A methionine sits where a strand of the target gives way to a loop and a short helix, offering a binder both its backbone and its nonpolar side chain. The target is a bacterial DUF4911 domain-containing protein, possibly just one domain of it.

Target sequence: MKEHAFTLVLTTDPTEDDADRLYAIFNDGTVTTISGVPQVHFVRVAQSLEEAIGSAISDVRLAGLDVARVEMEPNAVLHAP

Starting minibinder, 69 residues: MIITIDLKTGKYYDEKGELIEDVWDEFSEEEKEGVVEFQRILLKVAERLGKLDPKNYKVQENEIRKLLN

Predicted starting complex, target first:
Amino acid sequence: MKEHAFTLVLTTDPTEDDADRLYAIFNDGTVTTISGVPQVHFVRVAQSLEEAIGSAISDVRLAGLDVARVEMEPNAVLHAP
Amino acid sequence: MIITIDLKTGKYYDEKGELIEDVWDEFSEEEKEGVVEFQRILLKVAERLGKLDPKNYKVQENEIRKLLN
């Protein structure tokens, strides 16, 4: 299990009710709007990055929202041996 | 450095909003490897979720693979 840091940029700005629904589903992400860009910053423990990102997208959709973009640092994807 | 993928189009952008393929030579070797790994991961996510357009991801994967030659 590893911590995976990534950001999901949402298609729409979540309402307070939307944010409440998100936080009812996960506790390892922070819903914020930076420079008019609605996003969720995750640090998720999972077996793999694809599980972390995939489950996070599913969580957002469960709350009735959708994801427009995935942001990540390329160096963070690589793991030193 | 931060990279972004638009899930509707499957295109990758840098922090400035420029297409990665247009600025690929500005990336370090380590950053290039990270982009390739990120591409592989997102293709797997798209396949598992069935809600991303895998055609866009396959096209972008081929373009990234050409850059690695």

At the start, binder I3, I5 and L7 form backbone hydrogen bonds with target M72 (that methionine), V70 and A68, respectively. The binder's second helix lies across this strand and the neighbouring target helices. All structures are computed, and effects on binding are judged in silico rather than measured. Each mutation is made in the parent, the best binder so far, and residues are the binder's unless labelled as the target's.

## Mutant 1: I2->N

The predicted effect of I2->N on target engagement is neutral, so the parent stays. Loop residue I2 only grazes target E71, M72 and E73. Asparagine settles more closely against target E71 and M72, with no evident benefit.

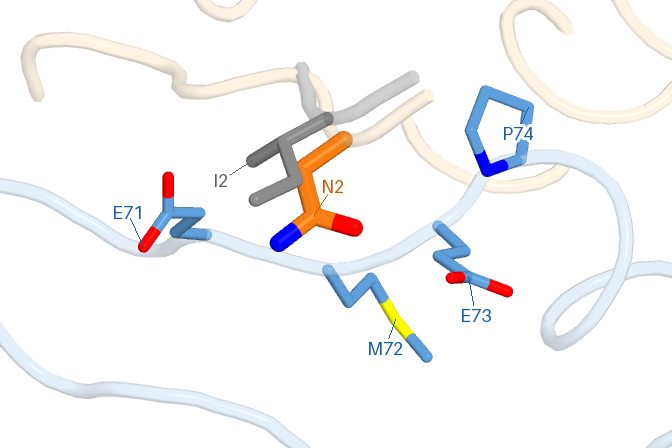
I2->N beside target E71, M72, E73 and P74, with the old side chain gray, the new one orange and target residues blue. The close-ups each come from a single predicted structure, whose polar contacts are dashed; some don't hold up in repeat predictions, and the text doesn't count them.

## Mutant 2: E30->Q

Against the target, E30->Q makes for an unchanged binder in the model. Glutamate and glutamine both just brush target N75 and L78 from the second helix, so the charge seems dispensable. V45 loses contact with target G54.

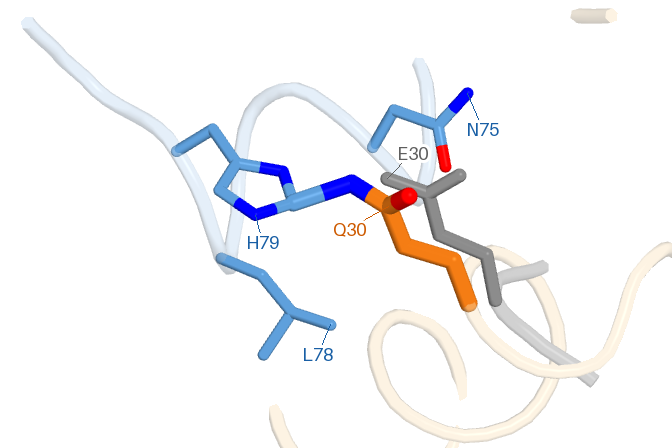
E30->Q near target N75, L78 and H79.

## Mutant 3: L42->V

Judged against the parent, L42->V confers improved predicted binding and is carried forward. Leucine reaches from the second helix to target I53, whereas valine has no lasting target contact. A smaller side chain may let the helix seat more comfortably, though the contacts do not establish this.

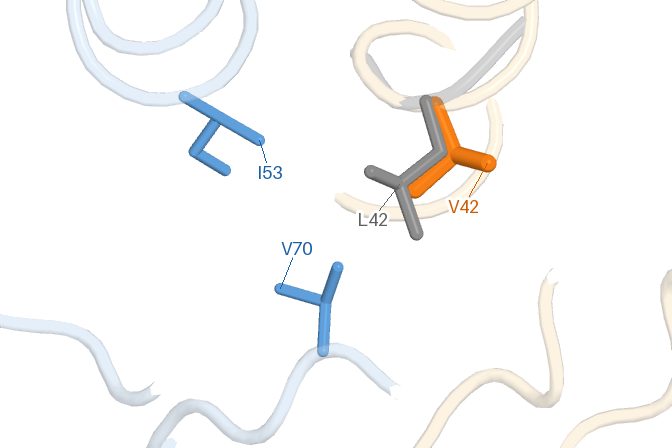
L42->V with target I53 and V70.

## Mutant 4: I3->F

As a result of I3->F, some predicted affinity is lost, and the parent stays. This first-strand position keeps its backbone hydrogen bond with target M72 but no longer rests on target P74. The rigid ring probably fits beside the proline less well than isoleucine does.

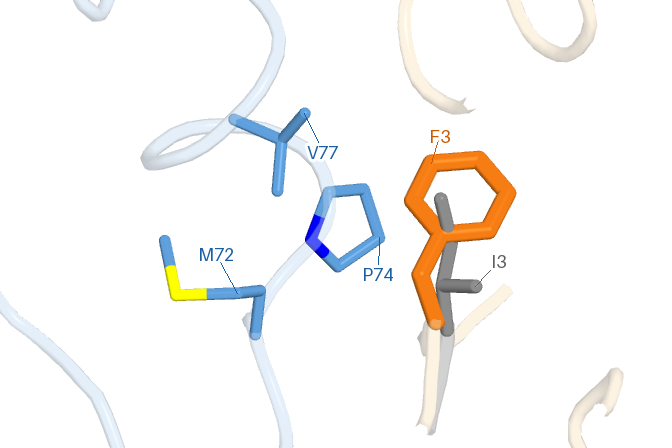
I3->F with target M72, P74 and V77.

## Mutant 5: V35->I

The binder is altered by V35->I, and its modelled grip stays as it was. The longer helix side chain turns a glancing touch on target P74 into packing, while F38 loses target V77. The two changes may cancel, and V35 remains.

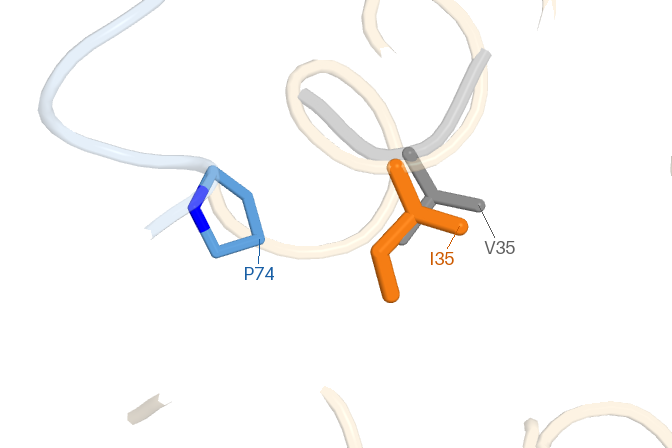
V35->I beside target P74.

## Mutant 6: F38->W

With F38->W, predicted target engagement falls far below the parent's. Phenylalanine extends from the second helix into a nonpolar patch formed by target V70, M72 and V77. The mutant cannot be placed reliably on the target, suggesting that the larger ring does not fit there.

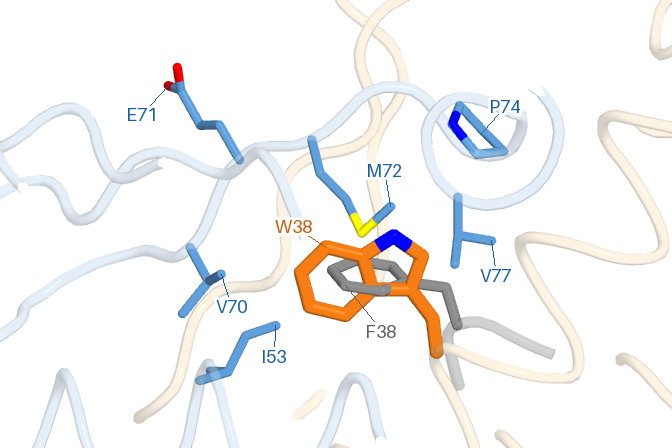
F38->W among target I53, V70, M72, P74 and V77.

## Mutant 7: D6->V

D6->V makes for a binder predicted to match the parent, and is not kept. On the first strand, aspartate skims target A68 and R69, while valine leans on that arginine. T4 gains a hydrogen bond to target E71, but E33 leaves target L78.

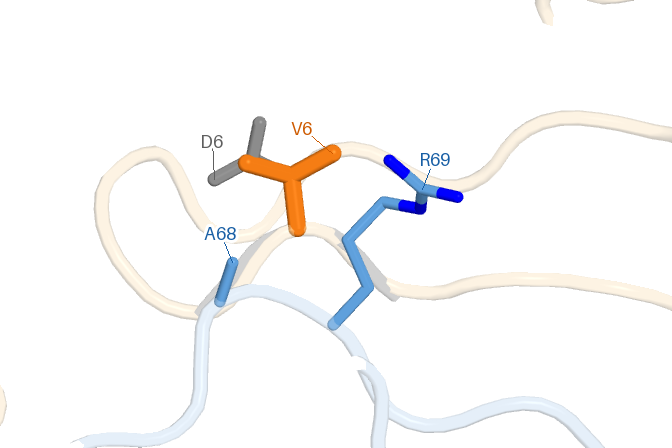
D6->V beside target A68 and R69.

## Mutant 8: V45->N

Compared with the parent, V45->N confers diminished computed binding. Valine packs helix against helix, on target E50, I53 and G54. Asparagine instead hydrogen-bonds to the backbone of target E50 and G54, which probably fails to repay the lost packing and the cost of stripping water from an amide.

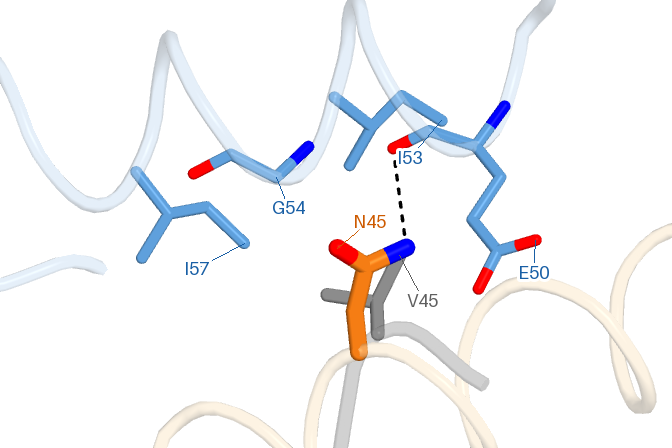
V45->N facing target E50, I53, G54 and I57.

## Mutant 9: Y12->A

Through Y12->A, a great deal of predicted affinity is gained, and this mutant becomes the parent. Neither residue, on the second strand, holds a contact with the target. Elsewhere, T4 gains a hydrogen bond to target E71, F38 packs against that glutamate, and V42 meets target V70 as I5 loses its packing there. The effect appears indirect: removing the bulky ring may let strand and helix settle differently.

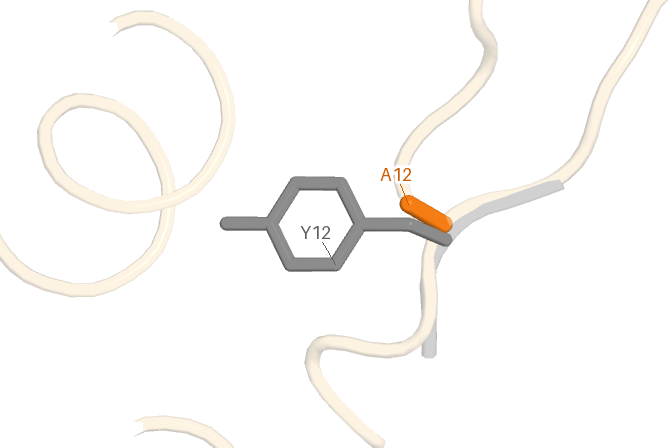
Y12->A, with no target residue near enough to draw.

## Mutant 10: E33->G

The binder takes E33->G, and its expected grip is greatly loosened. E33 lies against target L78 in the parent, while the glycine mutant has no dependable bound arrangement. Glycine both removes the side chain and tends to destabilize helices, so either could be responsible.

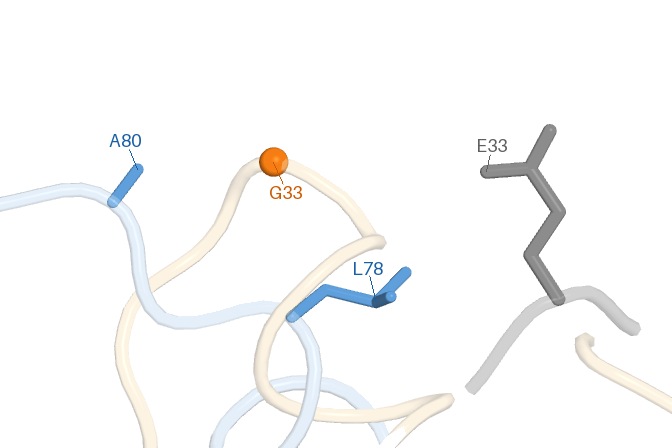
E33->G laid onto the parent's pose, near target L78 and A80.

## Mutant 11: K51->I

The effect of K51->I is improved predicted engagement, giving a new parent. The loop lysine forms a salt bridge with target D66 and a hydrogen bond to the backbone of target V67. Isoleucine gives up both and lies against target R61, while V45 gains contact with target G54. Lysine sits near that arginine's like charge in the starting design, so a neutral side chain may be the easier neighbour.

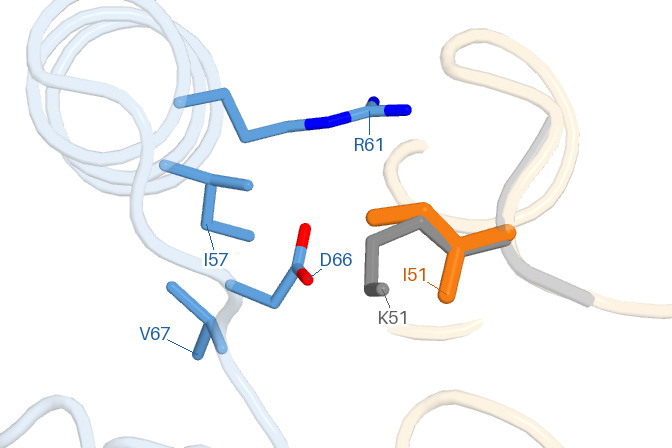
K51->I with target I57, R61, D66 and V67.

## Mutant 12: R48->P

R48->P makes for a far worse predicted binder. The arginine's salt bridge with target E50 disappears, and proline offers no stable contact in its place. V45 picks up target I53, but M1 loses target P74 and I51 loses target R61. Lacking a backbone amide hydrogen, proline probably also distorts the second helix.

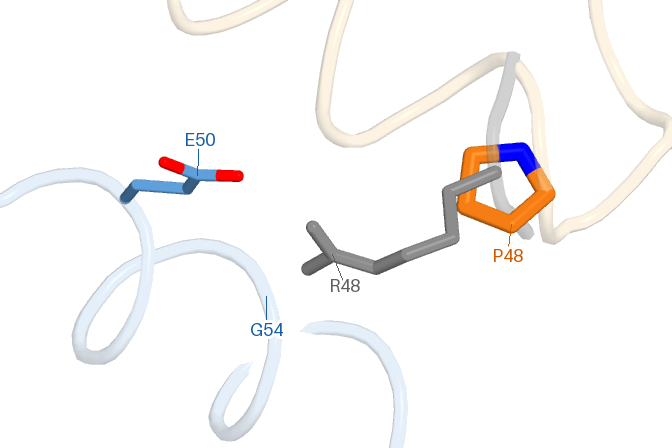
R48->P near target E50 and G54.

## Mutant 13: I5->V

Judged against the parent, I5->V confers no real change in computed binding, and I5 stays. Both residues make the backbone hydrogen bond with target V70. Both are also beta-branched and suit a strand, which may be all that is needed here.

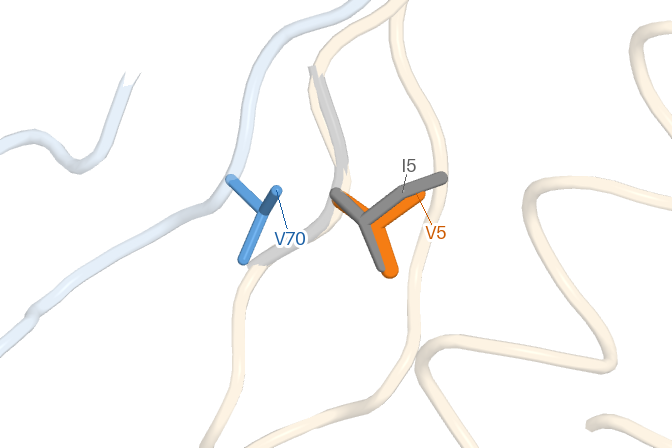
I5->V beside target V70.

## Mutant 14: L43->I

As a result of L43->I, modelled affinity drops. Neither residue steadily touches the target, so the contacts offer no explanation. Isoleucine may suit the second helix or the binder's own packing less well.

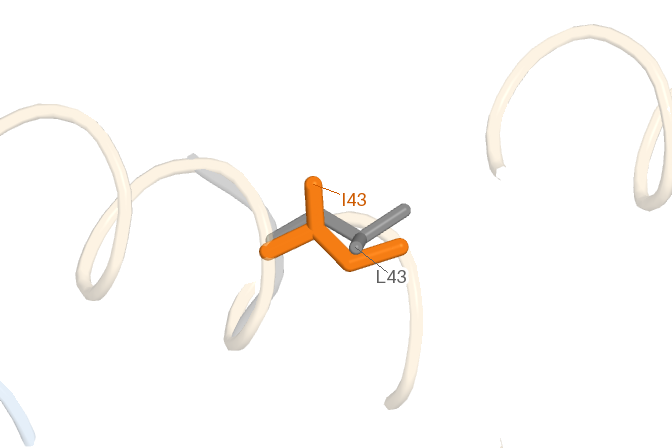
L43->I, with no target residue within drawing range.

## Mutant 15: V45->N

The current parent is altered by V45->N, and its predicted grip is sharply loosened. Packing against target E50 and G54 gives way to a hydrogen bond with that glutamate's backbone. I2 gains contact with target E71, but R48 loses its salt bridge to target E50, which may explain the larger penalty in this background.

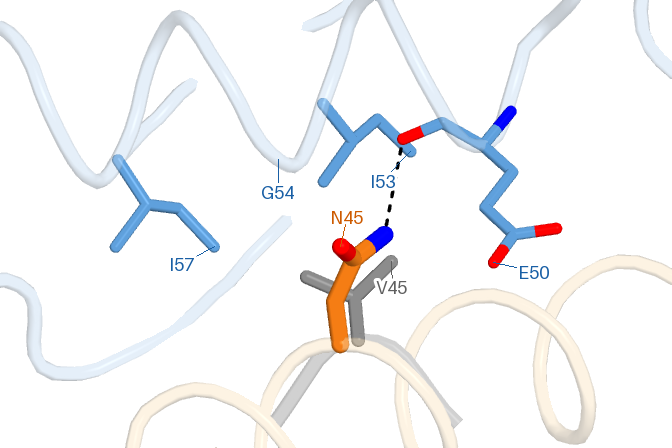
V45->N with target E50, I53, G54 and I57.

## Mutant 16: V42->W

With V42->W, computed engagement is greatly reduced. Valine rests on target V70, whereas tryptophan only skims target I57. I2, L7 and V45 gain packing, but T4 and F38 lose their contacts with target E71, and K44 loses its salt bridge to target E50. Since valine also outranks leucine, space here seems limited.

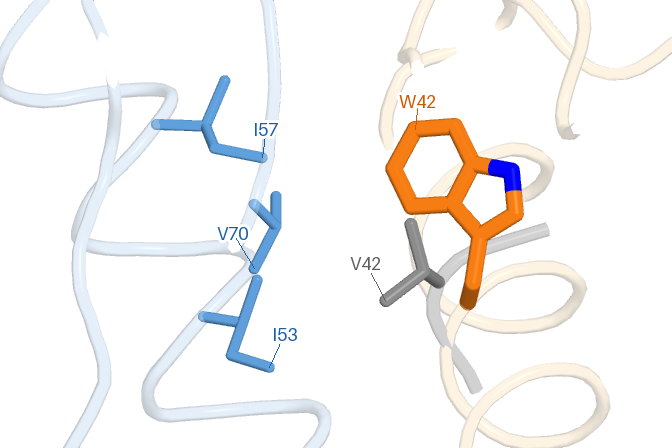
V42->W among target I53, I57 and V70.

## Mutant 17: E33->D

E33->D makes for an equivalent binder in the prediction, and E33 stays. Aspartate still reaches target L78, although V45 slips off target G54. Taken with the glycine result, this suggests that having a side chain matters more than its exact length.

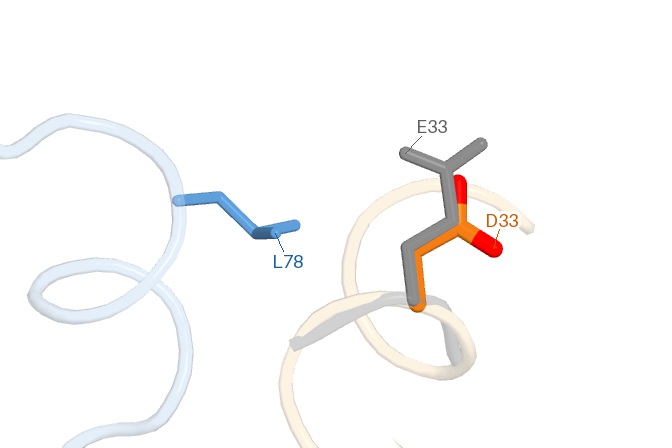
E33->D beside target L78.

## Mutant 18: E30->R

Relative to the parent, E30->R confers no appreciable change in predicted binding and is not kept. Glutamate grazes target L78, and arginine adds only faint contact with target N75 and H79. This rim position appears indifferent to charge.

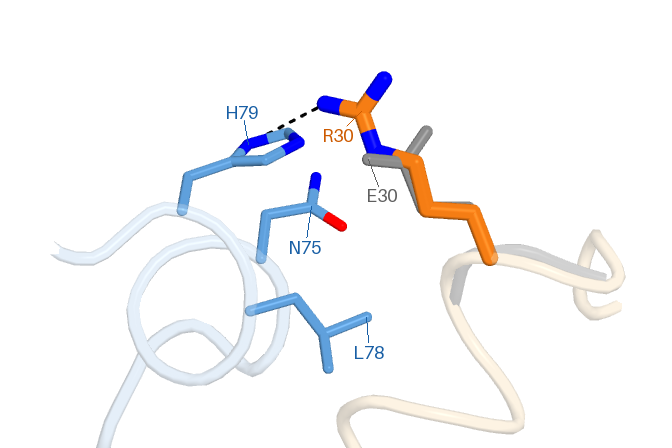
E30->R near target N75, L78 and H79.

## What the predictions favor

The best design combines L42->V, Y12->A and K51->I. It is predicted to bind far better than the start, with a confidently modelled interface.

Final sequence: MIITIDLKTGKAYDEKGELIEDVWDEFSEEEKEGVVEFQRIVLKVAERLGILDPKNYKVQENEIRKLLN

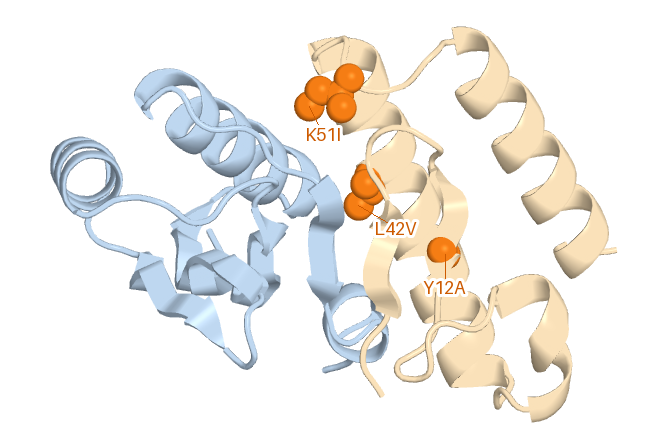
The final complex, with the target pale blue, the binder pale orange and the side chains that differ from the start as orange spheres.

The predictions favor a binder whose backbone, at positions 3, 5 and 7, pairs with target M72, V70 and A68. Isoleucine is preferred to phenylalanine at 3, against target P74, while isoleucine or valine serves at 5. T4 adds a hydrogen bond to target E71.

Along the second helix, they favor nonpolar side chains of fitting size: phenylalanine at 38 against target V70, M72 and V77, valine at 42 against target V70, and valine at 45 against target E50 and G54. K44 and R48 complement the charge of target E50. At the edges, glutamate or aspartate at 33 meets target L78, and isoleucine at 51 suits target R61. Away from the interface, alanine is preferred to tyrosine at 12, and leucine to isoleucine at 43.

Positions 2, 6, 30 and 35 tolerate the mutations tried. The predictions most strongly disfavor tryptophan at 38 or 42, polar asparagine at 45, and the helix breakers glycine at 33 and proline at 48.